The target is the DUF4351 domain-containing protein from Skermanella stibiiresistens.

Target sequence: MAEARAEGVTLGKAEGKAEMLLRQLNRRFGPPSSEATLRVQAASVEELDRWADTIIDAPSLDAVFDDLH

Starting nanobody, numbered sequentially rather than by an antibody scheme: QVQLVESGGGLVQAGGSLRLSCAASGFTDSIDFTRWYRQAPGKEREWVAAIITSSGSTYYADSVKGRFTISRDNAKNTVYLQMNSLKPEDTAVYYCNVGRPVNIFSVETYWGQGTQVTVSA

Co-folded model of the target and the binder:
Amino acid sequence: MAEARAEGVTLGKAEGKAEMLLRQLNRRFGPPSSEATLRVQAASVEELDRWADTIIDAPSLDAVFDDLH
Amino acid sequence: QVQLVESGGGLVQAGGSLRLSCAASGFTDSIDFTRWYRQAPGKEREWVAAIITSSGSTYYADSVKGRFTISRDNAKNTVYLQMNSLKPEDTAVYYCNVGRPVNIFSVETYWGQGTQVTVSA
């Protein structure tokens, strides 16, 4: 459960998506680096949605992020 | 004790420039990232840009790429958003947001009060 102070539906959605993606990355590829973790946590909902689709078939953690900044 | 103060908003004609500032206090050296969001009337708050404190890496929404630049002055604990080639579509209240990790998967974020940017045609 996130302890973010963000209010409103959109902000809670982004934080939840980031946490879920990090758990999936960790499960598939092992613990993400500090930089990868922060990149996910700072990302937009749009980026998070795209990465969530990409992770399904990605061969590595780096491949998830190669298509997009 | 934690405070975020945005400044630099105002009225500008299309094609003009503004520089927004987000000064943080009460956060010693524990800010891990800073983001800018914006919200136009009747719309949801939109992510605009982010900077990672440790690496200096920057990321932008497609709608502002090449026009906006996010940067950080670590000595002043202040993040800037340089907005060039402004368009009426950029009109919004701009908010800064800072994040600190709570654990490996989650963050705690803090918001400023916002500064109005109005771009006239």
């Amino acid at each position: 459960m996130a302890e973010a102070r963000a209010e409103g539906v959109t902000l809670g959605k982004a934080e939840g998506k980031a946490e879920m993606l990090l758990r999936q990355l960790n499960r598939r590829f092992g613990p993400p680096s500090s930089e990868a973790t922060l990149r996910v946590q700072a990302a937009s909902v749009e980026e998070l949605d795209r990465w969530a689709d990409t992770i399904i078939d990605a061969p590595s953690l780096d491949a998830v992020f190669d298509d997009l900044h | 004790q934690v405070q975020l103060v945005e400044s630099g908003g105002g009225l500008v004609q299309a094609g003009g420039s503004l520089r927004l500032s987000c000064a943080a206090s009460g956060f010693t050296d524990s800010i891990d990232f800073t983001r800018w969001y914006r919200q136009a009337p009747g719309k949801e708050r939109e992510w605009v840009a982010a900077i990672i404190t440790s690496s200096g890496s920057t990321y932008y929404a497609d709608s502002v790429k090449g026009r906006f630049t996010i940067s950080r002055d670590n000595a002043k604990n202040t993040v800037y958003l340089q907005m060039n080639s402004l368009k009426p579509e950029d009109t919004a209240v701009y908010y800064c947001n800072v994040g600190r990790p709570v654990n490996i998967f989650s963050v705690e974020t803090y918001w400023g009060q916002g500064t109005q940017v109005t771009v006239s045609a």

Nothing here is measured: structures and binding effects alike are computational predictions.

The first design makes the binder substitutions Y59T and V107S. Tyr59 in CDR2 rests on the target's Arg39, and Val107 in CDR3 on its Gln41. This binder is predicted to bind far more weakly than the start, which remains the running best. No reliable pose emerges, perhaps because two smaller, polar side chains leave too little surface against the target helix.

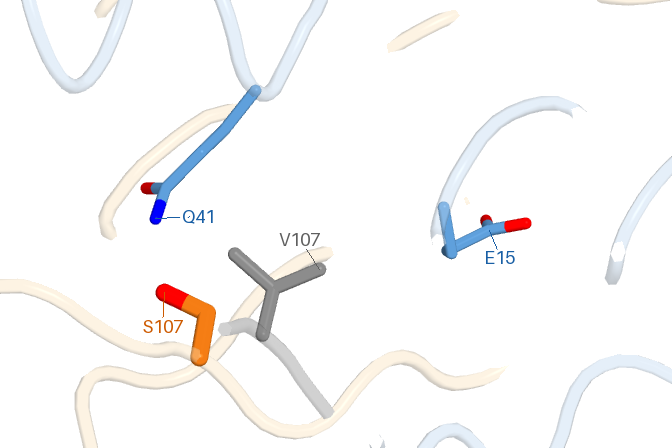
V107S overlaid on the earlier pose near target Glu15 and Gln41, with the old side chain gray, the new one orange and target residues blue. The close-ups each come from a single predicted structure, whose polar contacts are dashed; the text follows the consensus of the predictions, so the two can differ.

Next come F33Y and P101L. Phe33 in CDR1 lies against target Gln41 and Ala42, while Pro101 in CDR3 has no consistent contact. When the pair is modeled, the complex is stabilized, and both substitutions carry forward. Tyr33 keeps the same partners, and Leu101 reaches target Thr37 and Leu38. That added nonpolar packing is a plausible cause, though neither substitution is tested alone.

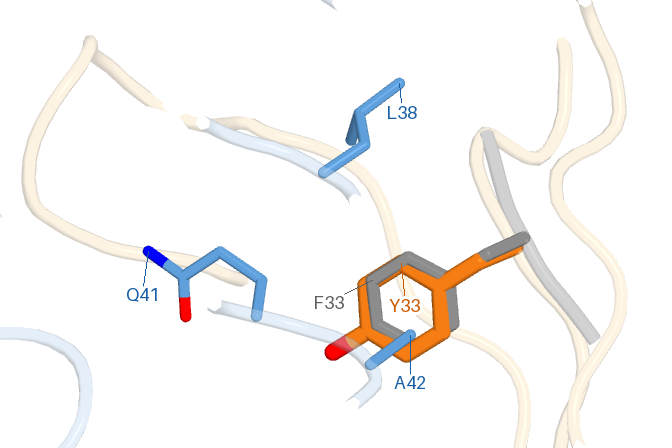
F33Y beside target Leu38, Gln41 and Ala42.

I52T and S55A alter CDR2, where Ile52 touches target Leu38 and Arg39, and Ser55 hydrogen-bonds to target Glu35. Together they likely disfavor complex formation, so neither is kept. The pose shifts, Thr52 retains only Leu38, and Ala55 makes no lasting contact. Giving up both nonpolar surface and a hydroxyl suited to the carboxylate probably explains the drop.

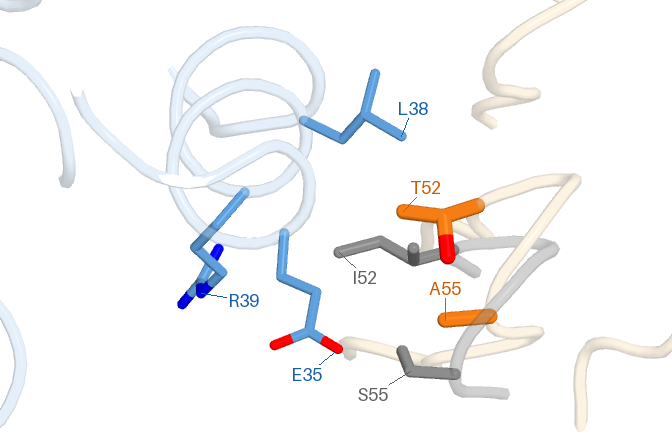
I52T and S55A with target Glu35, Leu38 and Arg39.

R35S replaces a CDR1 arginine that forms a salt bridge with target Glu15, hydrogen-bonds to the Gln41 backbone and leans on Ala42. Carrying it, the binder is expected to attach much less firmly than the running best. No trustworthy pose is found; serine is presumably too short to replace any of those interactions.

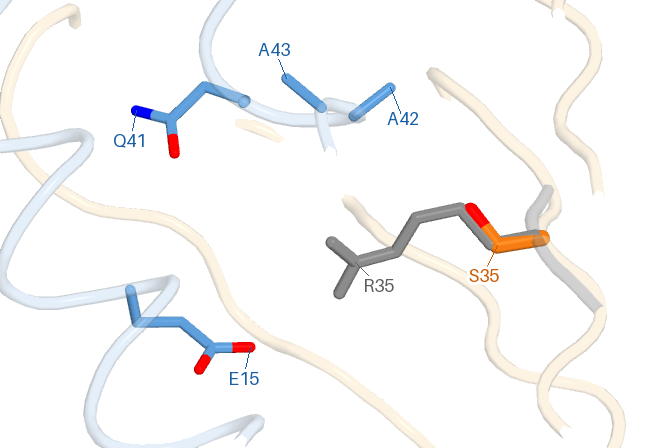
R35S overlaid on the earlier pose near target Glu15, Gln41 and Ala42.

D32Y and Y59N change Asp32 in CDR1, which sits against target Leu38, and Tyr59, which covers target Arg39. This design is predicted to bind far more weakly than the running best. Its placement is uncertain, so crowding at 32 and the missing ring at 59 are only candidate explanations.

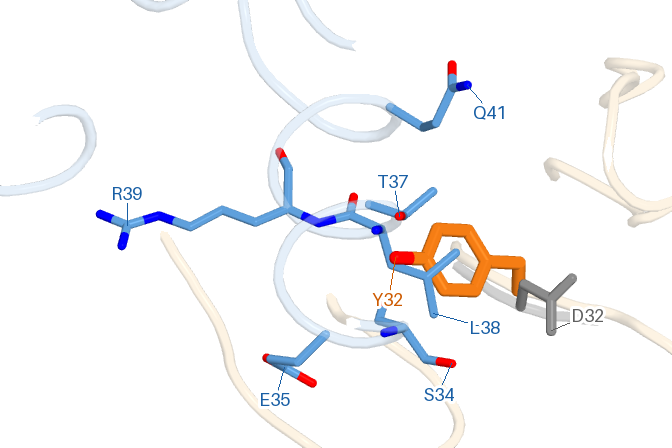
D32Y overlaid on the earlier pose near target Glu35, Thr37 and Leu38.

I104P changes a CDR3 residue that only grazes target Leu22, Thr37 and Gln41. The modeled complex is stabilized, making this the running best. Pro104 still brushes Leu22 and Thr37, while binder Ser106 gains a hydrogen bond to target Glu19. Proline restricts the backbone, so it may help by shaping the loop and positioning its neighbors.

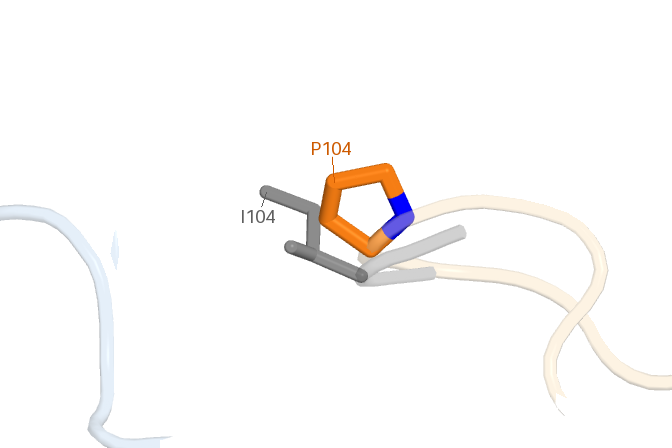
I104P, with no target residue close enough to be drawn.

S57G, Y59R and L101W arrive together. Ser57 hydrogen-bonds to target Glu35, Tyr59 meets target Arg39, and Leu101 now nestles among target Thr37, Leu38 and Gln41. The trio likely disfavors complex formation strongly and is dropped. No dependable pose is available, but a lost hydroxyl, a positive charge facing Arg39 and an oversized ring could each contribute.

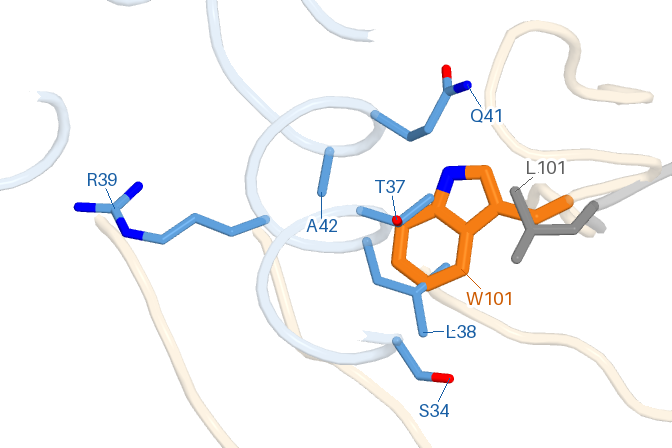
L101W overlaid on the earlier pose near target Thr37, Leu38 and Gln41.

Y33N alone exchanges the ring lying across target Gln41 and Ala42 for a short amide. With it, the binder is expected to attach far less firmly than the running best. It finds no convincing pose, which suggests that the broad aromatic face supplies packing that asparagine cannot.

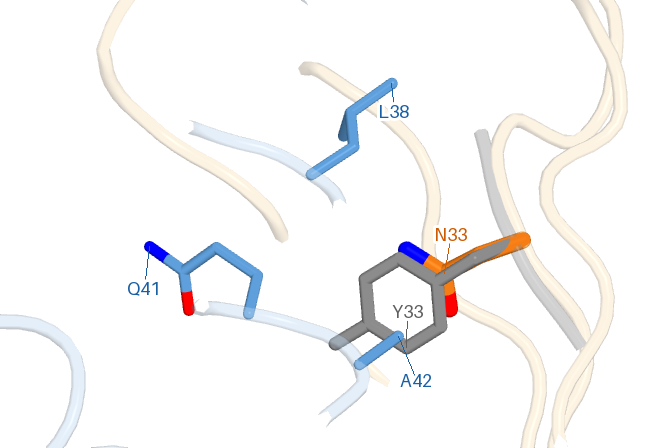
Y33N overlaid on the earlier pose near target Leu38, Gln41 and Ala42.

L101Y replaces the leucine touching target Thr37, Leu38 and Gln41. Predicted binding is much weaker than for the running best, with no well-defined pose. A long, rigid ring with a polar tip probably fits poorly on a patch that accommodates leucine.

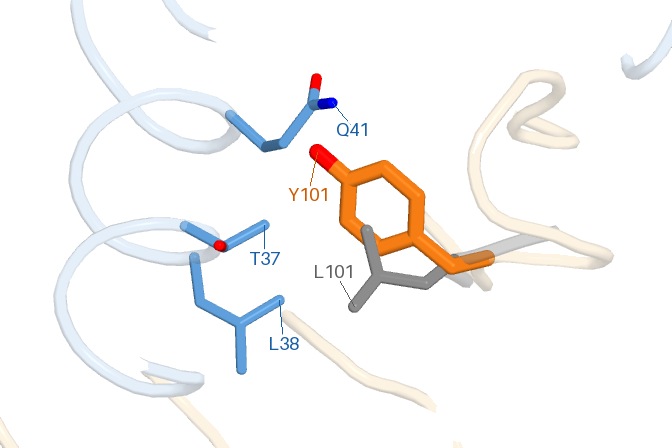
L101Y overlaid on the earlier pose near target Thr37, Leu38 and Gln41.

Another design combines D32W, F105W and Y110W. Asp32 contacts target Leu38, and Tyr110 in CDR3 skims target Ala4. Phe105, also in CDR3, lies against target Glu19, Leu22, Arg23 and Asn26, and its backbone hydrogen-bonds to Gln41. When these are modeled, the complex is greatly destabilized relative to the running best.

Trp105 keeps Leu22, Arg23 and the backbone bond but loses Glu19 and Asn26, while Trp32 and Trp110 merely brush target Leu38 and Glu3, respectively. Binder Ser57 loses its bond to Glu35, although binder Tyr33 gains packing on Leu38 and Tyr59 a hydrogen bond to Arg39. The larger rings seem to disturb the fit without adding useful contact of their own.

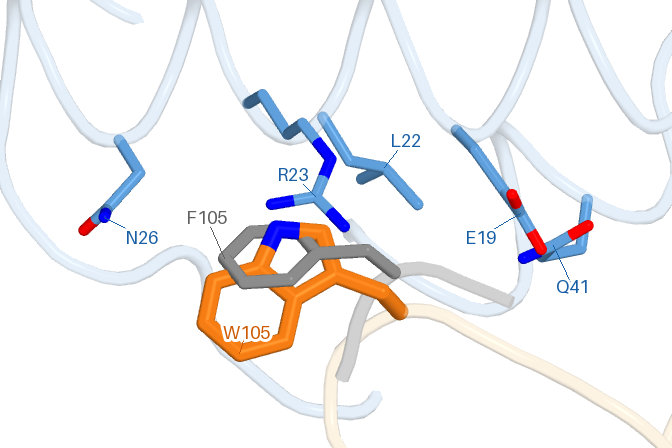
F105W with target Glu19, Leu22, Arg23, Asn26 and Gln41.

Y33W and I52W enlarge two residues facing one helix: Tyr33 on target Gln41 and Ala42, and Ile52 on target Leu38 and Arg39. The pair likely disfavors complex formation by a wide margin, and the running best stands. The binder cannot be placed reliably, possibly because two indoles crowd this short stretch.

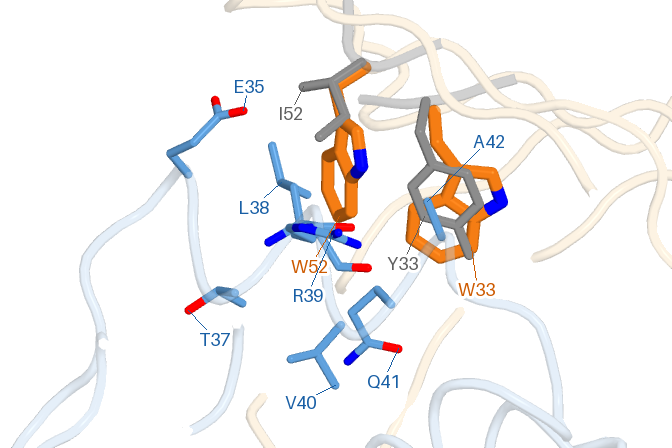
I52W and Y33W overlaid on the earlier pose near target Leu38, Arg39, Gln41 and Ala42.

T109M and Y110E sit late in CDR3, where Thr109 touches target Glu15 and Tyr110 hardly reaches target Ala4. Carrying both, the binder is expected to attach about as firmly as the running best, which stays unchanged. Met109 contacts target Leu11 as well as Glu15, and Glu110 has no steady partner. Elsewhere, the binder loses the Arg35 salt bridge, Ile52's contact with Arg39 and Phe105's with Asn26, so gains and losses may cancel.

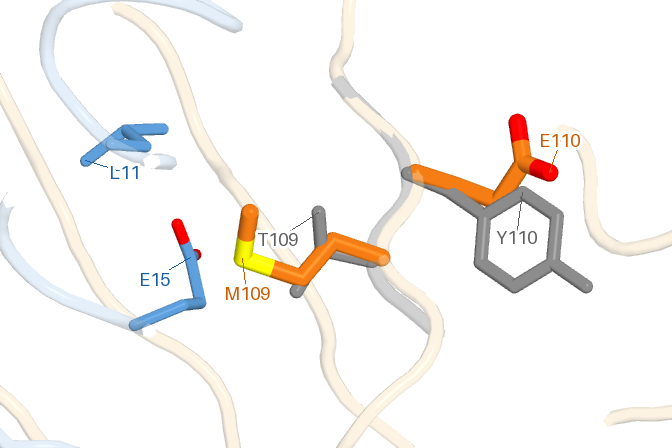
T109M and Y110E near target Leu11 and Glu15, with the old binder overlaid on the new pose.

Y59F and F105P change the tyrosine on target Arg39 and the phenylalanine that spans target Glu19, Leu22, Arg23 and Asn26 while bonding through its backbone to Gln41. This design is predicted to bind far more weakly than the running best, and its pose is unresolved. Proline removes both a ring and a backbone NH, making it the likelier culprit, though Y59F cannot be cleared.

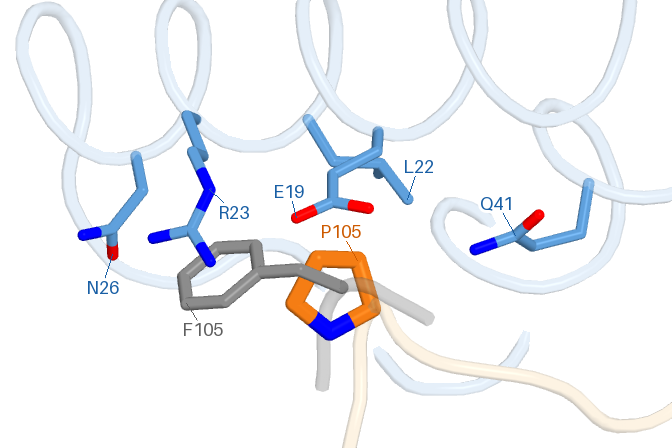
F105P overlaid on the earlier pose near target Glu19, Leu22, Arg23 and Asn26.

Y33F and P104I restore starting residues, alongside S106T. Tyr33 covers target Gln41 and Ala42, Pro104 grazes target Leu22 and Thr37, and Ser106 bonds to target Glu19. The modeled complex is destabilized, so none is kept. Phe33 holds the same partners and Ile104 makes a backbone hydrogen bond to Gln41, but Thr106 only brushes Gln41 and binder Ile52 loses Arg39. Removing the proline plausibly contributes, given its predicted benefit alone.

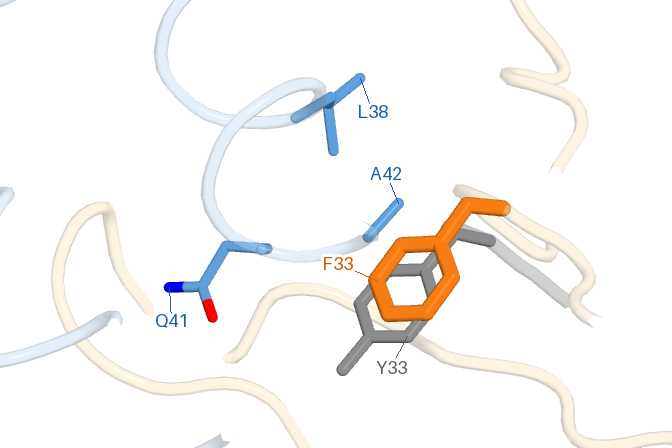
Y33F beside target Leu38, Gln41 and Ala42.

D32S, Y33Q and V107Q replace Asp32 on target Leu38, Tyr33 on target Gln41 and Ala42, and Val107 on target Glu15 and Gln41. They likely disfavor complex formation heavily and are discarded. No credible pose results, consistent with a need for the ring at 33, although the other substitutions may also matter.

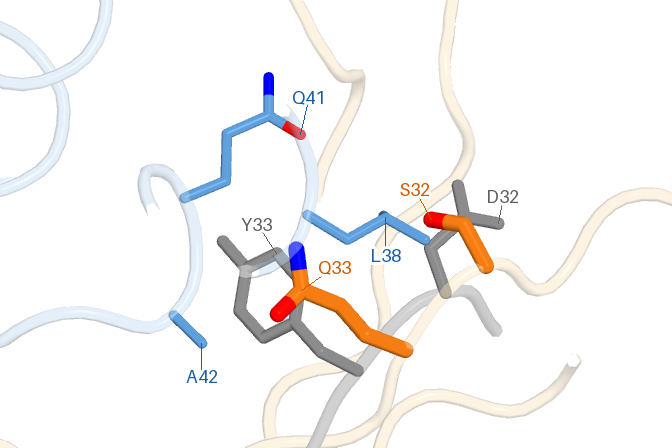
Y33Q and D32S with target Leu38, Gln41 and Ala42.

Y33R and P104R put arginines where Tyr33 meets target Gln41 and Ala42 and where Pro104 skims target Leu22 and Thr37. The binder is expected to attach much less firmly than the running best. Its position is unclear, but flexible, charged chains probably replace neither the ring's packing nor the proline's rigidity.

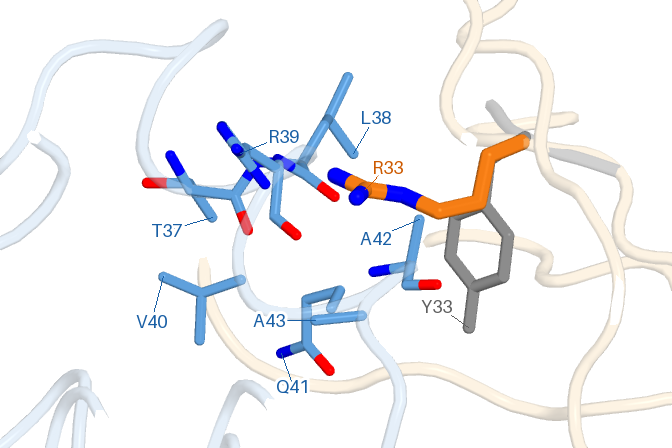
Y33R overlaid on the earlier pose near target Leu38, Gln41 and Ala42.

L101I and E108Q are both in CDR3. Leu101 contacts target Thr37, Leu38 and Gln41, and Glu108 rests on target Gly8. Predicted binding is far weaker than for the running best. Ile101 loses Thr37, and Gln108 only grazes target Glu7 and Gly8. In CDR2, both serines lose Glu35 and Ile52 loses Arg39. Branching nearer the backbone at 101 may nudge the binder out of register, though E108Q could share the blame.

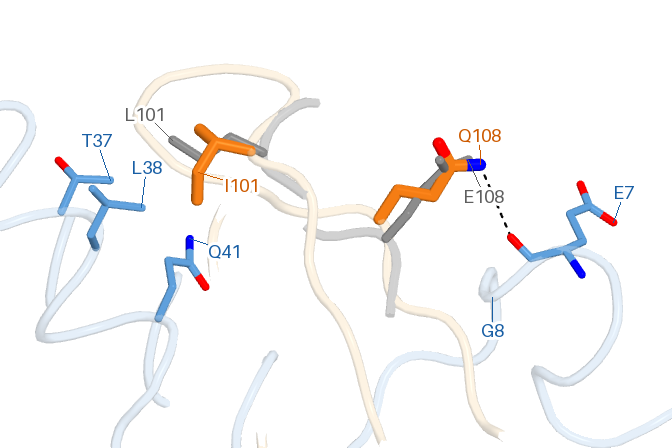
L101I and E108Q with target Glu7, Gly8, Thr37, Leu38 and Gln41.

Y59W, R100I and S106T change Tyr59 on target Arg39, Arg100 in CDR3 with no regular partner, and Ser106, which bonds to target Glu19. When they are modeled, the complex is stabilized, and all three join the running best. Trp59 lies against target Arg39 and Ala42 and hydrogen-bonds to Glu47. Ile100 still lacks a partner, Thr106 trades the Glu19 bond for packing, and binder Arg35 loses its bond to the Gln41 backbone. The indole's wider face and NH donor offer a plausible explanation, but its contribution is not isolated.

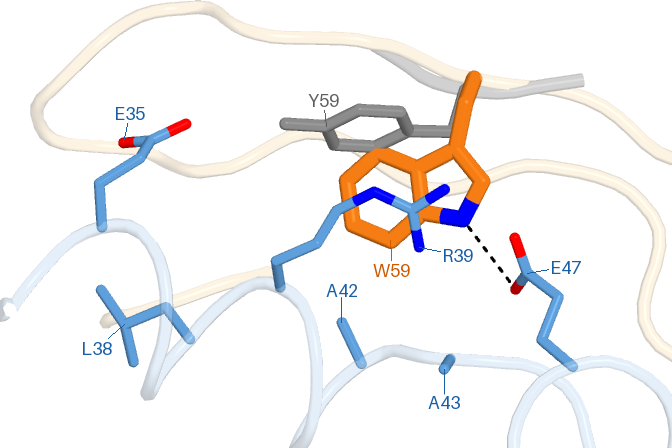
Y59W with target Arg39, Ala42 and Glu47.

Y33K, A50G and T109L replace Tyr33 on target Gln41 and Ala42, Ala50 in CDR2 just touching Ala42, and Thr109 on target Glu15. The set likely disfavors complex formation strongly compared with the running best. No reliable pose appears; losing the ring at 33 is again a reasonable suspect, though not the only one.

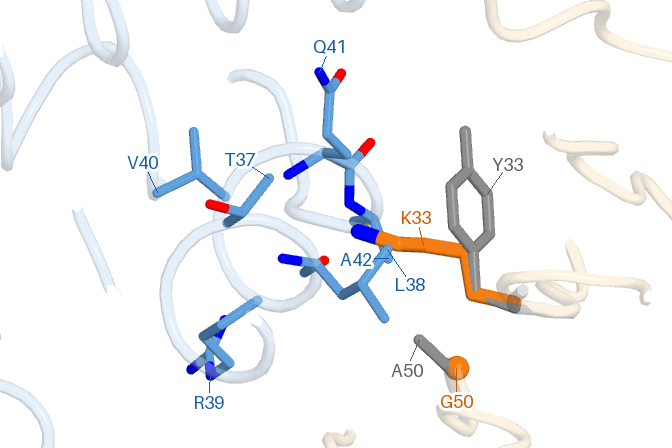
Y33K and A50G overlaid on the earlier pose near target Leu38, Gln41 and Ala42.

The best design overall carries F33Y, Y59W, R100I, P101L, I104P and S106T. It is predicted to bind far better than the start, with moderate confidence in its modeled interface.

Final sequence: QVQLVESGGGLVQAGGSLRLSCAASGFTDSIDYTRWYRQAPGKEREWVAAIITSSGSTWYADSVKGRFTISRDNAKNTVYLQMNSLKPEDTAVYYCNVGILVNPFTVETYWGQGTQVTVSA

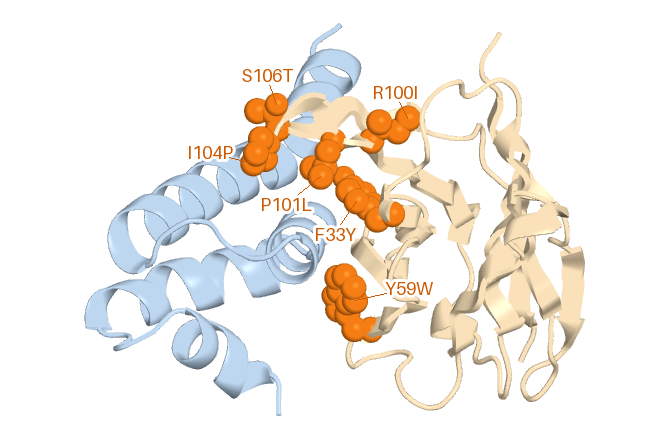
The final complex, with the target pale blue, the binder pale orange and side chains that differ from the start as orange spheres.

The predictions favor a binder that closely covers target Thr37 through Ala42. On the binder, that means tyrosine or phenylalanine at 33, isoleucine at 52, leucine at 101 and a large aromatic at 59, where tryptophan also reaches target Glu47. Framework Trp47 adds a hydrogen bond to the Ala42 backbone, and Trp111 covers target Leu11. Against target Leu22, Arg23 and Asn26, the favored arrangement is Phe105 with Pro104 beside it. Polar support comes from serines at 55 and 57 facing target Glu35, and from the long Arg35 side chain reaching target Glu15 and Ala42.

The clearest things to avoid, each modeled alone, are asparagine at 33, serine at 35 and tyrosine at 101. Combined substitutions also argue, less directly, against other nonaromatic residues at 33 or 59, removing the CDR2 hydroxyls, replacing Phe105, and adding tryptophan at 32, 33, 52 or 101. Even isoleucine at 101 appears in a design predicted to be much weaker, so side-chain shape seems to matter more here than added bulk or hydrophobicity.